# Mutating a minibinder against a Bifidobacterium antidote protein

The target, an addiction module antidote protein from an unclassified Bifidobacterium: METAMKKPAPTNETFSEFNVSDYLNTKEDAENYLKEVIAEADGIEDEDEATSMIVAALGEVAKAQKKMTSIADRANVGRSSLYKSLKKGANPSFRTVYSALRELFGGASPLLPRQVA

The starting 65-residue minibinder: SLRRKKIRVLVKMQRYGMELDLLKKKLKDEKEFEKIAEKMADMSPEEFVRYSKEYIKRLKRELNQ

In silico complex, binder last:
């Protein structure tokens, strides 16, 4: 007798879940966060890990700045689809990434390496 | 700059999946966040993970939990 696995219940949301977007409410902090993530990713040999960090960071910034709807409109995708594409492990098109950068920052300047004095 | 050190700590916390309850509470206290940023912002990945685990263990003992 083989039993099918039951669909798991939705996860219990707790106060313990860390949401970095809670700390990125100003445009300056959001931009600096993305730049620091990219600087960290530049030192990572694994292409999938490095890319995943940057994609997830873009999603967190978009959420913190409340720009998900406007980015989805610019990229000509559904809002739900955008949410999924900006999560860790996703592989968004460059069009989606560039649309997000334009909506959030007016361009792709956050992709430039962090300058260290 | 202390502001950028705080951002670096946020990046590492997001990357390394630390236990967040106690540390999230500490980050909301500005003076504690500043202490964490000064201590941890420039740690290597290995140091950051090791130190964070010890720090959280100490906080749990101090809270008797």
């Amino acid at each position: 007798m083989e039993t099918a696995m039951k669909k798991p219940a939705p996860t219990n949301e707790t106060f313990s879940e860390f949401n970095v977007s809670d700390y990125l409410n100003t445009k300056e902090d959001a931009e600096n966060y993305l730049k620091e993530v990219i600087a960290e990713a530049d030192g990572i040999e694994d292409e999938d890990e490095a890319t995943s960090m940057i994609v997830a960071a873009l999603g967190e910034v978009a959420k913190a700045q409340k720009k998900m709807t406007s980015i989805a409109d610019r990229a000509n995708v559904g809002r739900s689809s955008l949410y999924k594409s900006l999560k860790k492990g996703a592989n968004p098109s460059f069009r989606t990434v560039y649309s997000a950068l334009r909506e959030l920052f007016g361009g792709a300047s956050p992709l430039l390496p962090r300058q260290v004095a | 700059s202390l502001r950028r050190k705080k951002i670096r700590v946020l990046v590492k916390m997001q990357r390394y999946g630390m236990e967040l309850d106690l540390l999230k509470k500490k980050l909301k206290d500005e003076k504690e966040f500043e202490k964490i940023a000064e201590k941890m912002a420039d740690m290597s990945p290995e140091e950051f993970v090791r130190y964070s685990k010890e720090y959280i263990k100490r906080l749990k003992r101090e809270l008797n939990q």

The site combined an aromatic and greasy patch on the target (F18, V20, Y23, Y33, V37) with several acidic residues (E28, D29, E36, E40, E49). The binder's first helix lay across it, offering I7, L10, V11 and M13 to the patch and R3, R8, K12 and R15 to the acids.

Nothing here was measured: every structure and every effect on binding is a prediction. Each variant was built on, and compared with, the best design so far, called the reference.

## K12->N and M13->Y

With K12->N and M13->Y applied, predicted binding was reduced. Binder K12 had formed a salt bridge with target E40, while M13 rested against target F18. The variant could not be placed reliably, so either the lost charge or the bulkier ring might have been responsible.

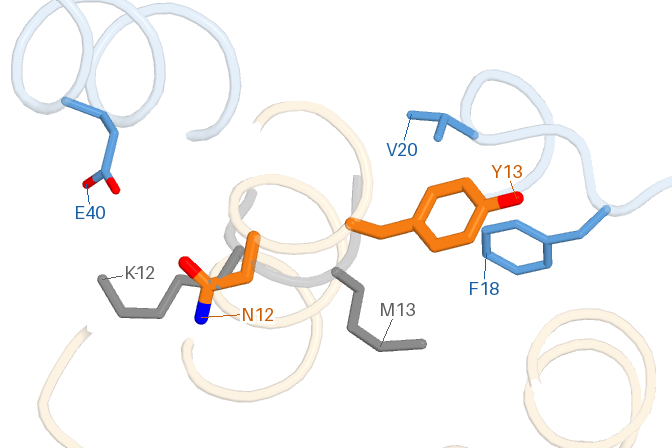
K12->N and M13->Y near target F18, V20 and E40, with old side chains in gray, new ones in orange and target residues in blue. Dashes in these pictures mark polar contacts in a single prediction; some don't hold up in repeat predictions, and the text doesn't count them.

## R3->Q

The R3->Q mutation spared predicted affinity. Binder R3 had hydrogen-bonded to target T26 and paired with E28 and D29; glutamine kept only a hydrogen bond to D29. Binder R4 gained a hydrogen bond to target N32, while K12 lost its salt bridge. The charge at position 3 seemed dispensable here, but the reference stayed.

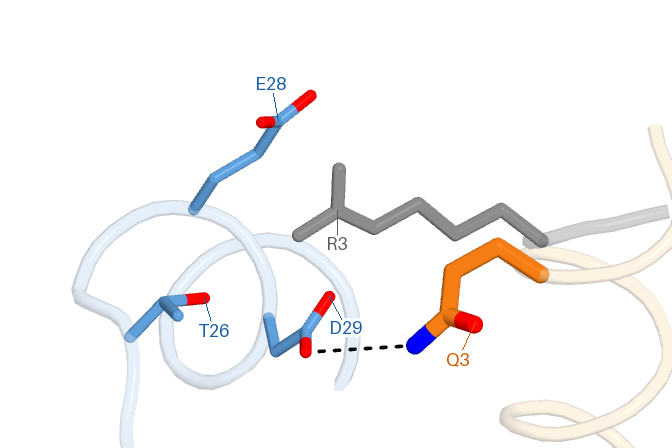
R3->Q with target T26, E28 and D29.

## V11->L and Q14->V

V11->L with Q14->V was computed to be unfavorable. Binder V11 had nestled among target Y33, E36, V37 and E40, and Q14 had touched target V20. No dependable pose emerged. Leucine may have crowded a snug spot, or valine may have been too short to replace glutamine.

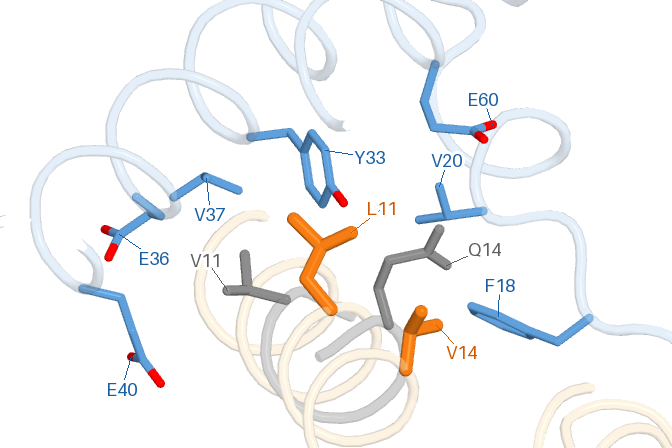
V11->L and Q14->V overlaid on the earlier pose, with target residues including V20, Y33 and V37.

## R3->I and L27->W

The sequence containing R3->I and L27->W was predicted to bind about as tightly as the reference. Isoleucine gave up the arginine's polar contacts and only grazed target D29. In helix 2, tryptophan leaned on target F18, which leucine had hardly reached. The binder shifted, and its M13 and Q14 left target F18 and V20. Gains and losses may have cancelled; neither mutation was kept.

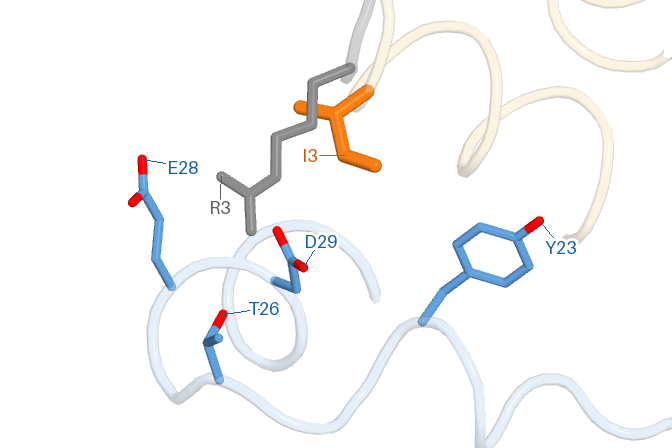
R3->I with target Y23, T26, E28 and D29.

## V11->T and L20->K

Given V11->T and L20->K, the binder was expected to bind less strongly, and its placement became uncertain. Threonine is about valine's size but puts a hydroxyl where V11 had met target Y33 and V37, a plausible cost. Binder L20 had no consistent target contact, though lysine there could also have mattered.

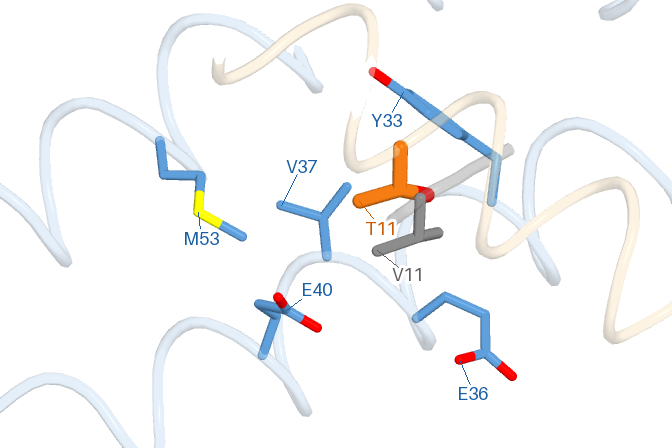
V11->T with target Y33, E36, V37, E40 and M53.

## M18->L

The predicted binding outlook for M18->L was positive, and the variant became the reference. Neither side chain at this binder loop position held on to the target, so any effect was presumably indirect. In the shifted pose, binder R3 lay against target D29, R4 paired with target E36, and Q14 moved from target V20 to F15. Binder M13 lost target F18.

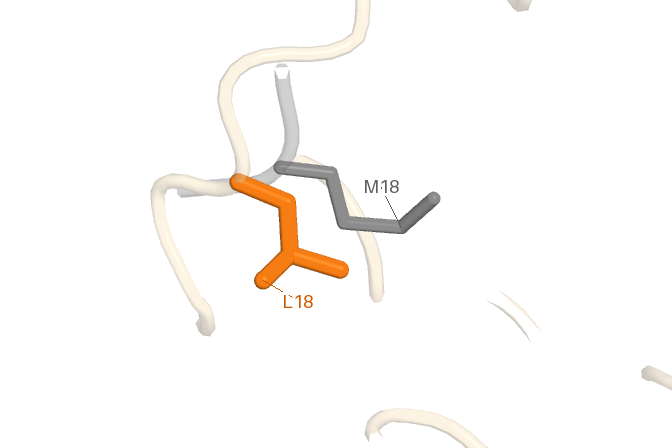
M18->L, with the old binder overlaid on the new pose and no target residue near enough to draw.

## R3->Y and V11->N

With R3->Y and V11->N applied, modelled binding fell sharply and no convincing pose remained. Tyrosine could not reproduce binder R3's salt bridge to target D29, and asparagine brought a polar amide to the greasy spot beside target Y33 and V37. Earlier tolerance at position 3 made V11->N the likelier culprit, without proving it.

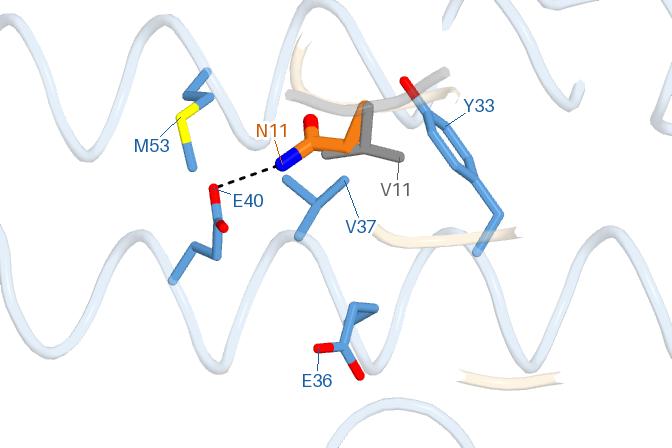
V11->N with target Y33, E36, V37, E40 and M53.

## L20->P and K24->A

The L20->P and K24->A mutations together boosted predicted affinity, and both were carried forward. Binder L20 had made no lasting contact, and K24 had lain against target F15. After a shift in pose, proline and alanine both met target F18, as did binder M13. Compact nonpolar side chains may have let helix 2 settle around that ring. Binder R3 also gained a salt bridge to target E28, while Q14 left target F15.

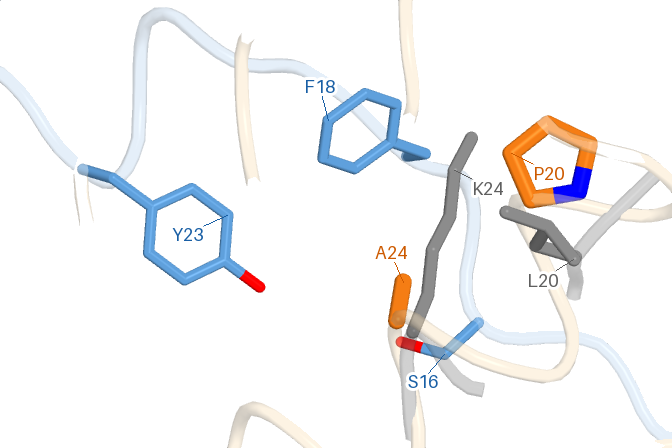
L20->P and K24->A with target S16, F18 and Y23, the old binder overlaid on the new pose.

## F33->T

F33->T was computed to be strongly unfavorable. The phenylalanine, in binder helix 3, had pressed against target Y23; threonine made no stable contact. The binder shifted, bringing its R3 and I7 onto target Y23 but pulling R3 from target E28 and M13 from target F18. The large ring probably helped seat the binder, and may have supported its fold too.

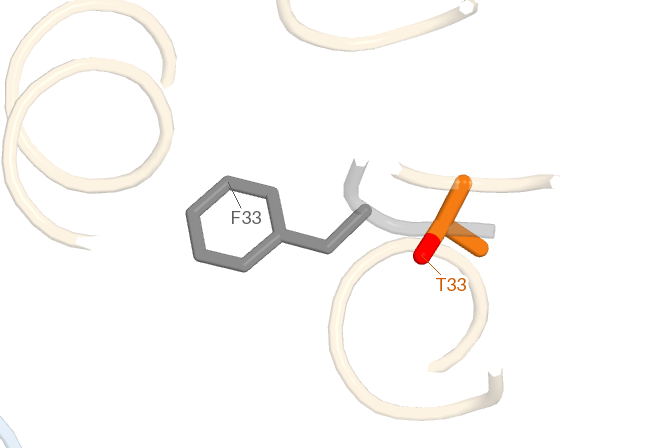
F33->T, with the old binder overlaid on the new pose and no target residue within drawing range.

## Q14->I

The sequence containing Q14->I was predicted to bind far more loosely. In the reference, binder Q14 touched target F18, V20 and Y33 and hydrogen-bonded to Y33. Isoleucine kept only the packing with Y33, in a different pose. Despite the greasy surroundings, this spot appeared to need glutamine's reach and polar tip.

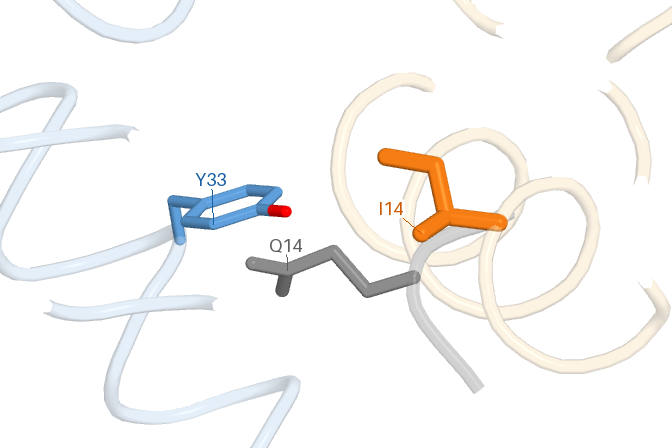
Q14->I with target Y33, the old binder overlaid on the new pose.

## R4->E and R8->H

Mutated by R4->E and R8->H, the binder was expected to bind much less strongly. Both arginines had formed salt bridges with target E36, and R4 also touched target N32. The variant had no trustworthy pose. Glutamate would likely repel E36, and the shorter, mostly neutral histidine would be a poor partner for it.

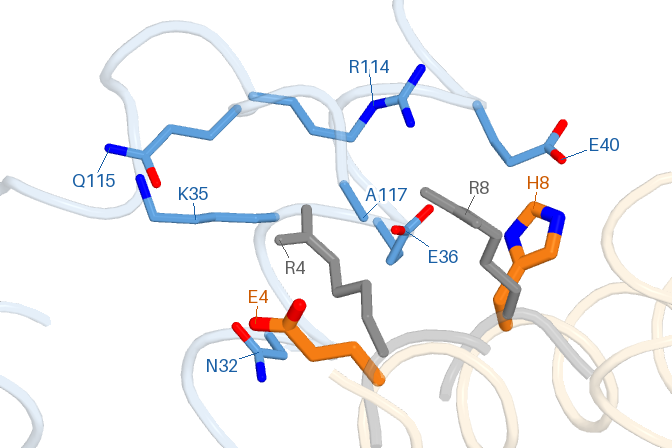
R4->E and R8->H overlaid on the earlier pose, with target residues including N32, E36 and R114.

## R4->V and L10->F

The predicted outlook for R4->V with L10->F was negative. Valine lost the salt bridge to target E36 and only brushed it and N32. Phenylalanine kept leucine's contacts with target F18 and V20 but traded Y23 for F15 and Y33. As the pose moved, binder M13 left target F18. The larger ring evidently did not offset the lost charge, and may itself have nudged the helix.

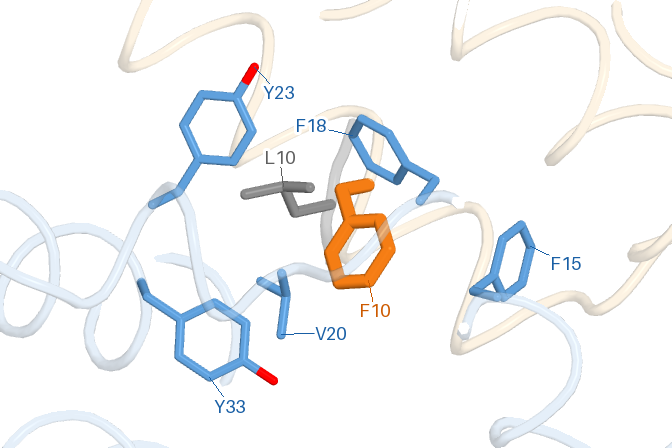
L10->F with target F15, F18, V20, Y23 and Y33.

## K6->Q and K25->Y

With K6->Q and K25->Y applied, predicted binding was enhanced, giving a new reference. Binder position 6 had no regular target contact before or after. At position 25, lysine had touched target T14, whereas tyrosine lay against target F15. That aromatic pairing was an appealing explanation, though it was not tested alone. Binder R3 also exchanged target E28 for a hydrogen bond to the target's Y23 backbone.

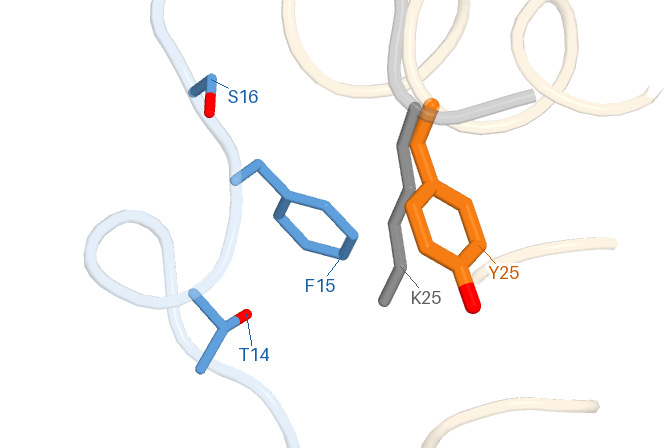
K25->Y with target T14, F15 and S16.

## I7->K and R15->V

The I7->K and R15->V mutations severely compromised predicted affinity, leaving no credible pose. Binder I7 had covered target D29 and Y33. Binder R15 had paired with target E40 and E49 while lying along I44 and M53. Valine offers neither that charge nor that length, and lysine put a charge beside the Y33 ring; either could have hurt.

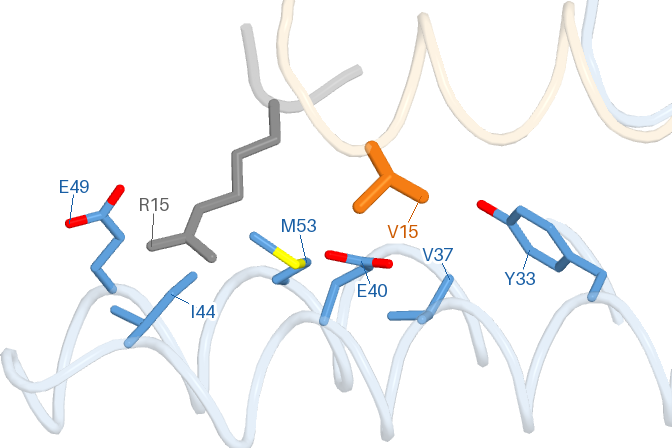
R15->V with target Y33, V37, E40, I44, E49 and M53.

## D21->K and Y25->K

D21->K with Y25->K was computed to be unfavorable. Binder D21 had touched target E17 and hydrogen-bonded to the F18 backbone; lysine, which cannot accept such a bond, touched target S16 instead. Restoring lysine at binder position 25 removed its contact with target F15, and binder L22 lost that ring too.

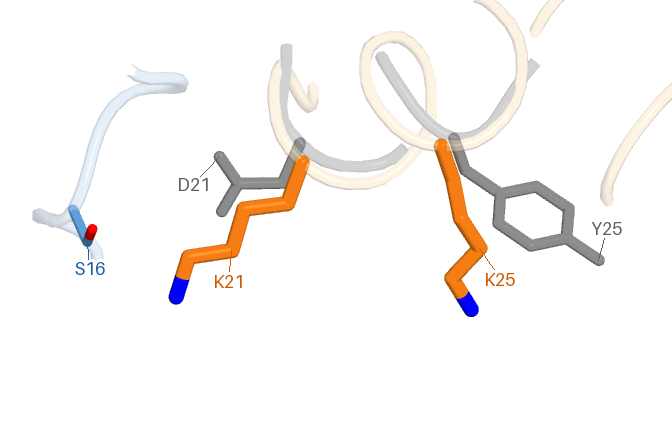
D21->K and Y25->K with target S16, the old binder overlaid on the new pose.

## D21->I and Y25->K

The sequence containing D21->I and Y25->K was predicted to bind more loosely. Isoleucine met target T14 but could not make aspartate's backbone hydrogen bond. Binder positions 22 and 25 again lost target F15, and P20 left target F18 as the pose shifted. Since both D21 variants carried Y25->K, the two positions' contributions could not be separated.

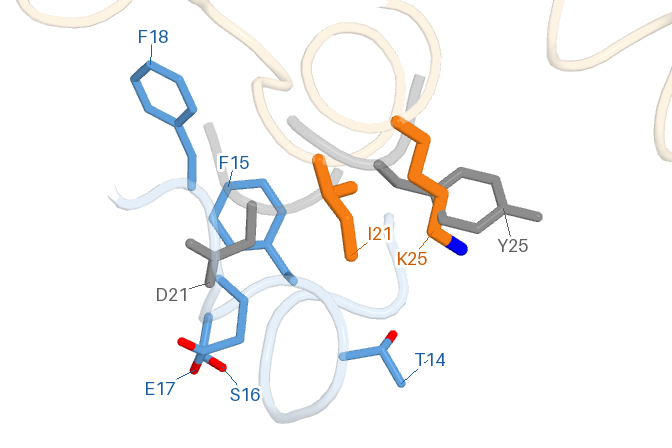
D21->I and Y25->K with target T14, F15, S16, E17 and F18.

## R3->Q and L27->A

Carrying R3->Q and L27->A, the binder was expected to bind far less strongly. Glutamine lost the hydrogen bond to the target's Y23 backbone and the salt bridge to D29, while alanine lost leucine's faint touch on target Y23. Binder I7, L10 and M13 each shed a contact too. R3->Q alone had been tolerated in the starting design, so either the arginine had become more important or L27 was supporting the binder's fold.

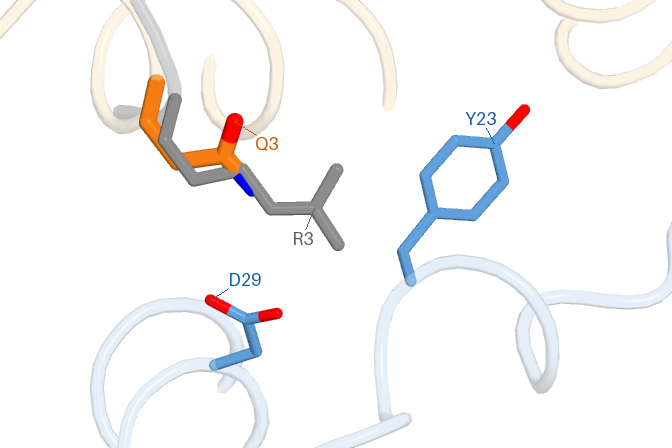
R3->Q with target Y23 and D29.

## The final design

The best design overall: SLRRKQIRVLVKMQRYGLEPDLLAYKLKDEKEFEKIAEKMADMSPEEFVRYSKEYIKRLKRELNQ

It carried K6->Q, M18->L, L20->P, K24->A and K25->Y. Its predicted binding was far better than that of the starting design, and its interface was modelled with confidence.

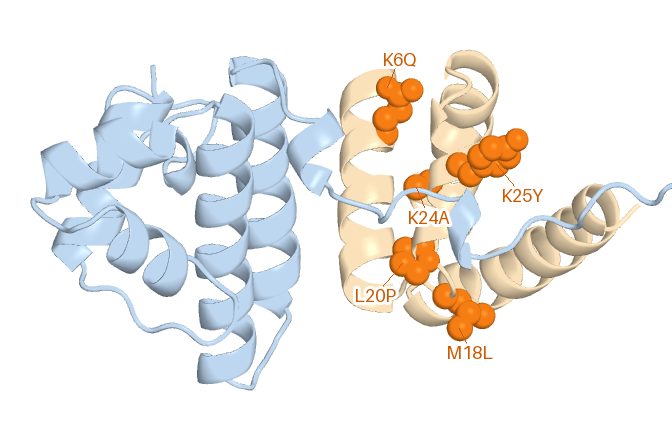
The final complex, with the target in pale blue, the binder in pale orange and side chains changed from the start as orange spheres.

## What this target wants

The predictions favored a first helix with nonpolar I7, L10 and V11 over the target's F18, V20, Y23, Y33 and V37, and with Q14 hydrogen-bonding to target Y33. Arginines flanked that core: binder R4 and R8 for target E36, and R15 for target E40 and E49. Binder R3 paired with target D29, though it was replaceable early on.

In helix 2, the favored design placed compact P20 and A24 against target F18, D21 at that residue's backbone, and L22 and aromatic Y25 against target F15. Binder F33 supplied a large ring for target Y23, and leucine was preferred to methionine in the binder's loop at position 18.

The clearest changes to avoid were Q14->I and F33->T, each predicted to be very costly alone. Paired mutations also argued, less directly, against enlarging binder V11 or making it polar, removing the arginines at 4, 8 and 15, and giving up D21 and Y25.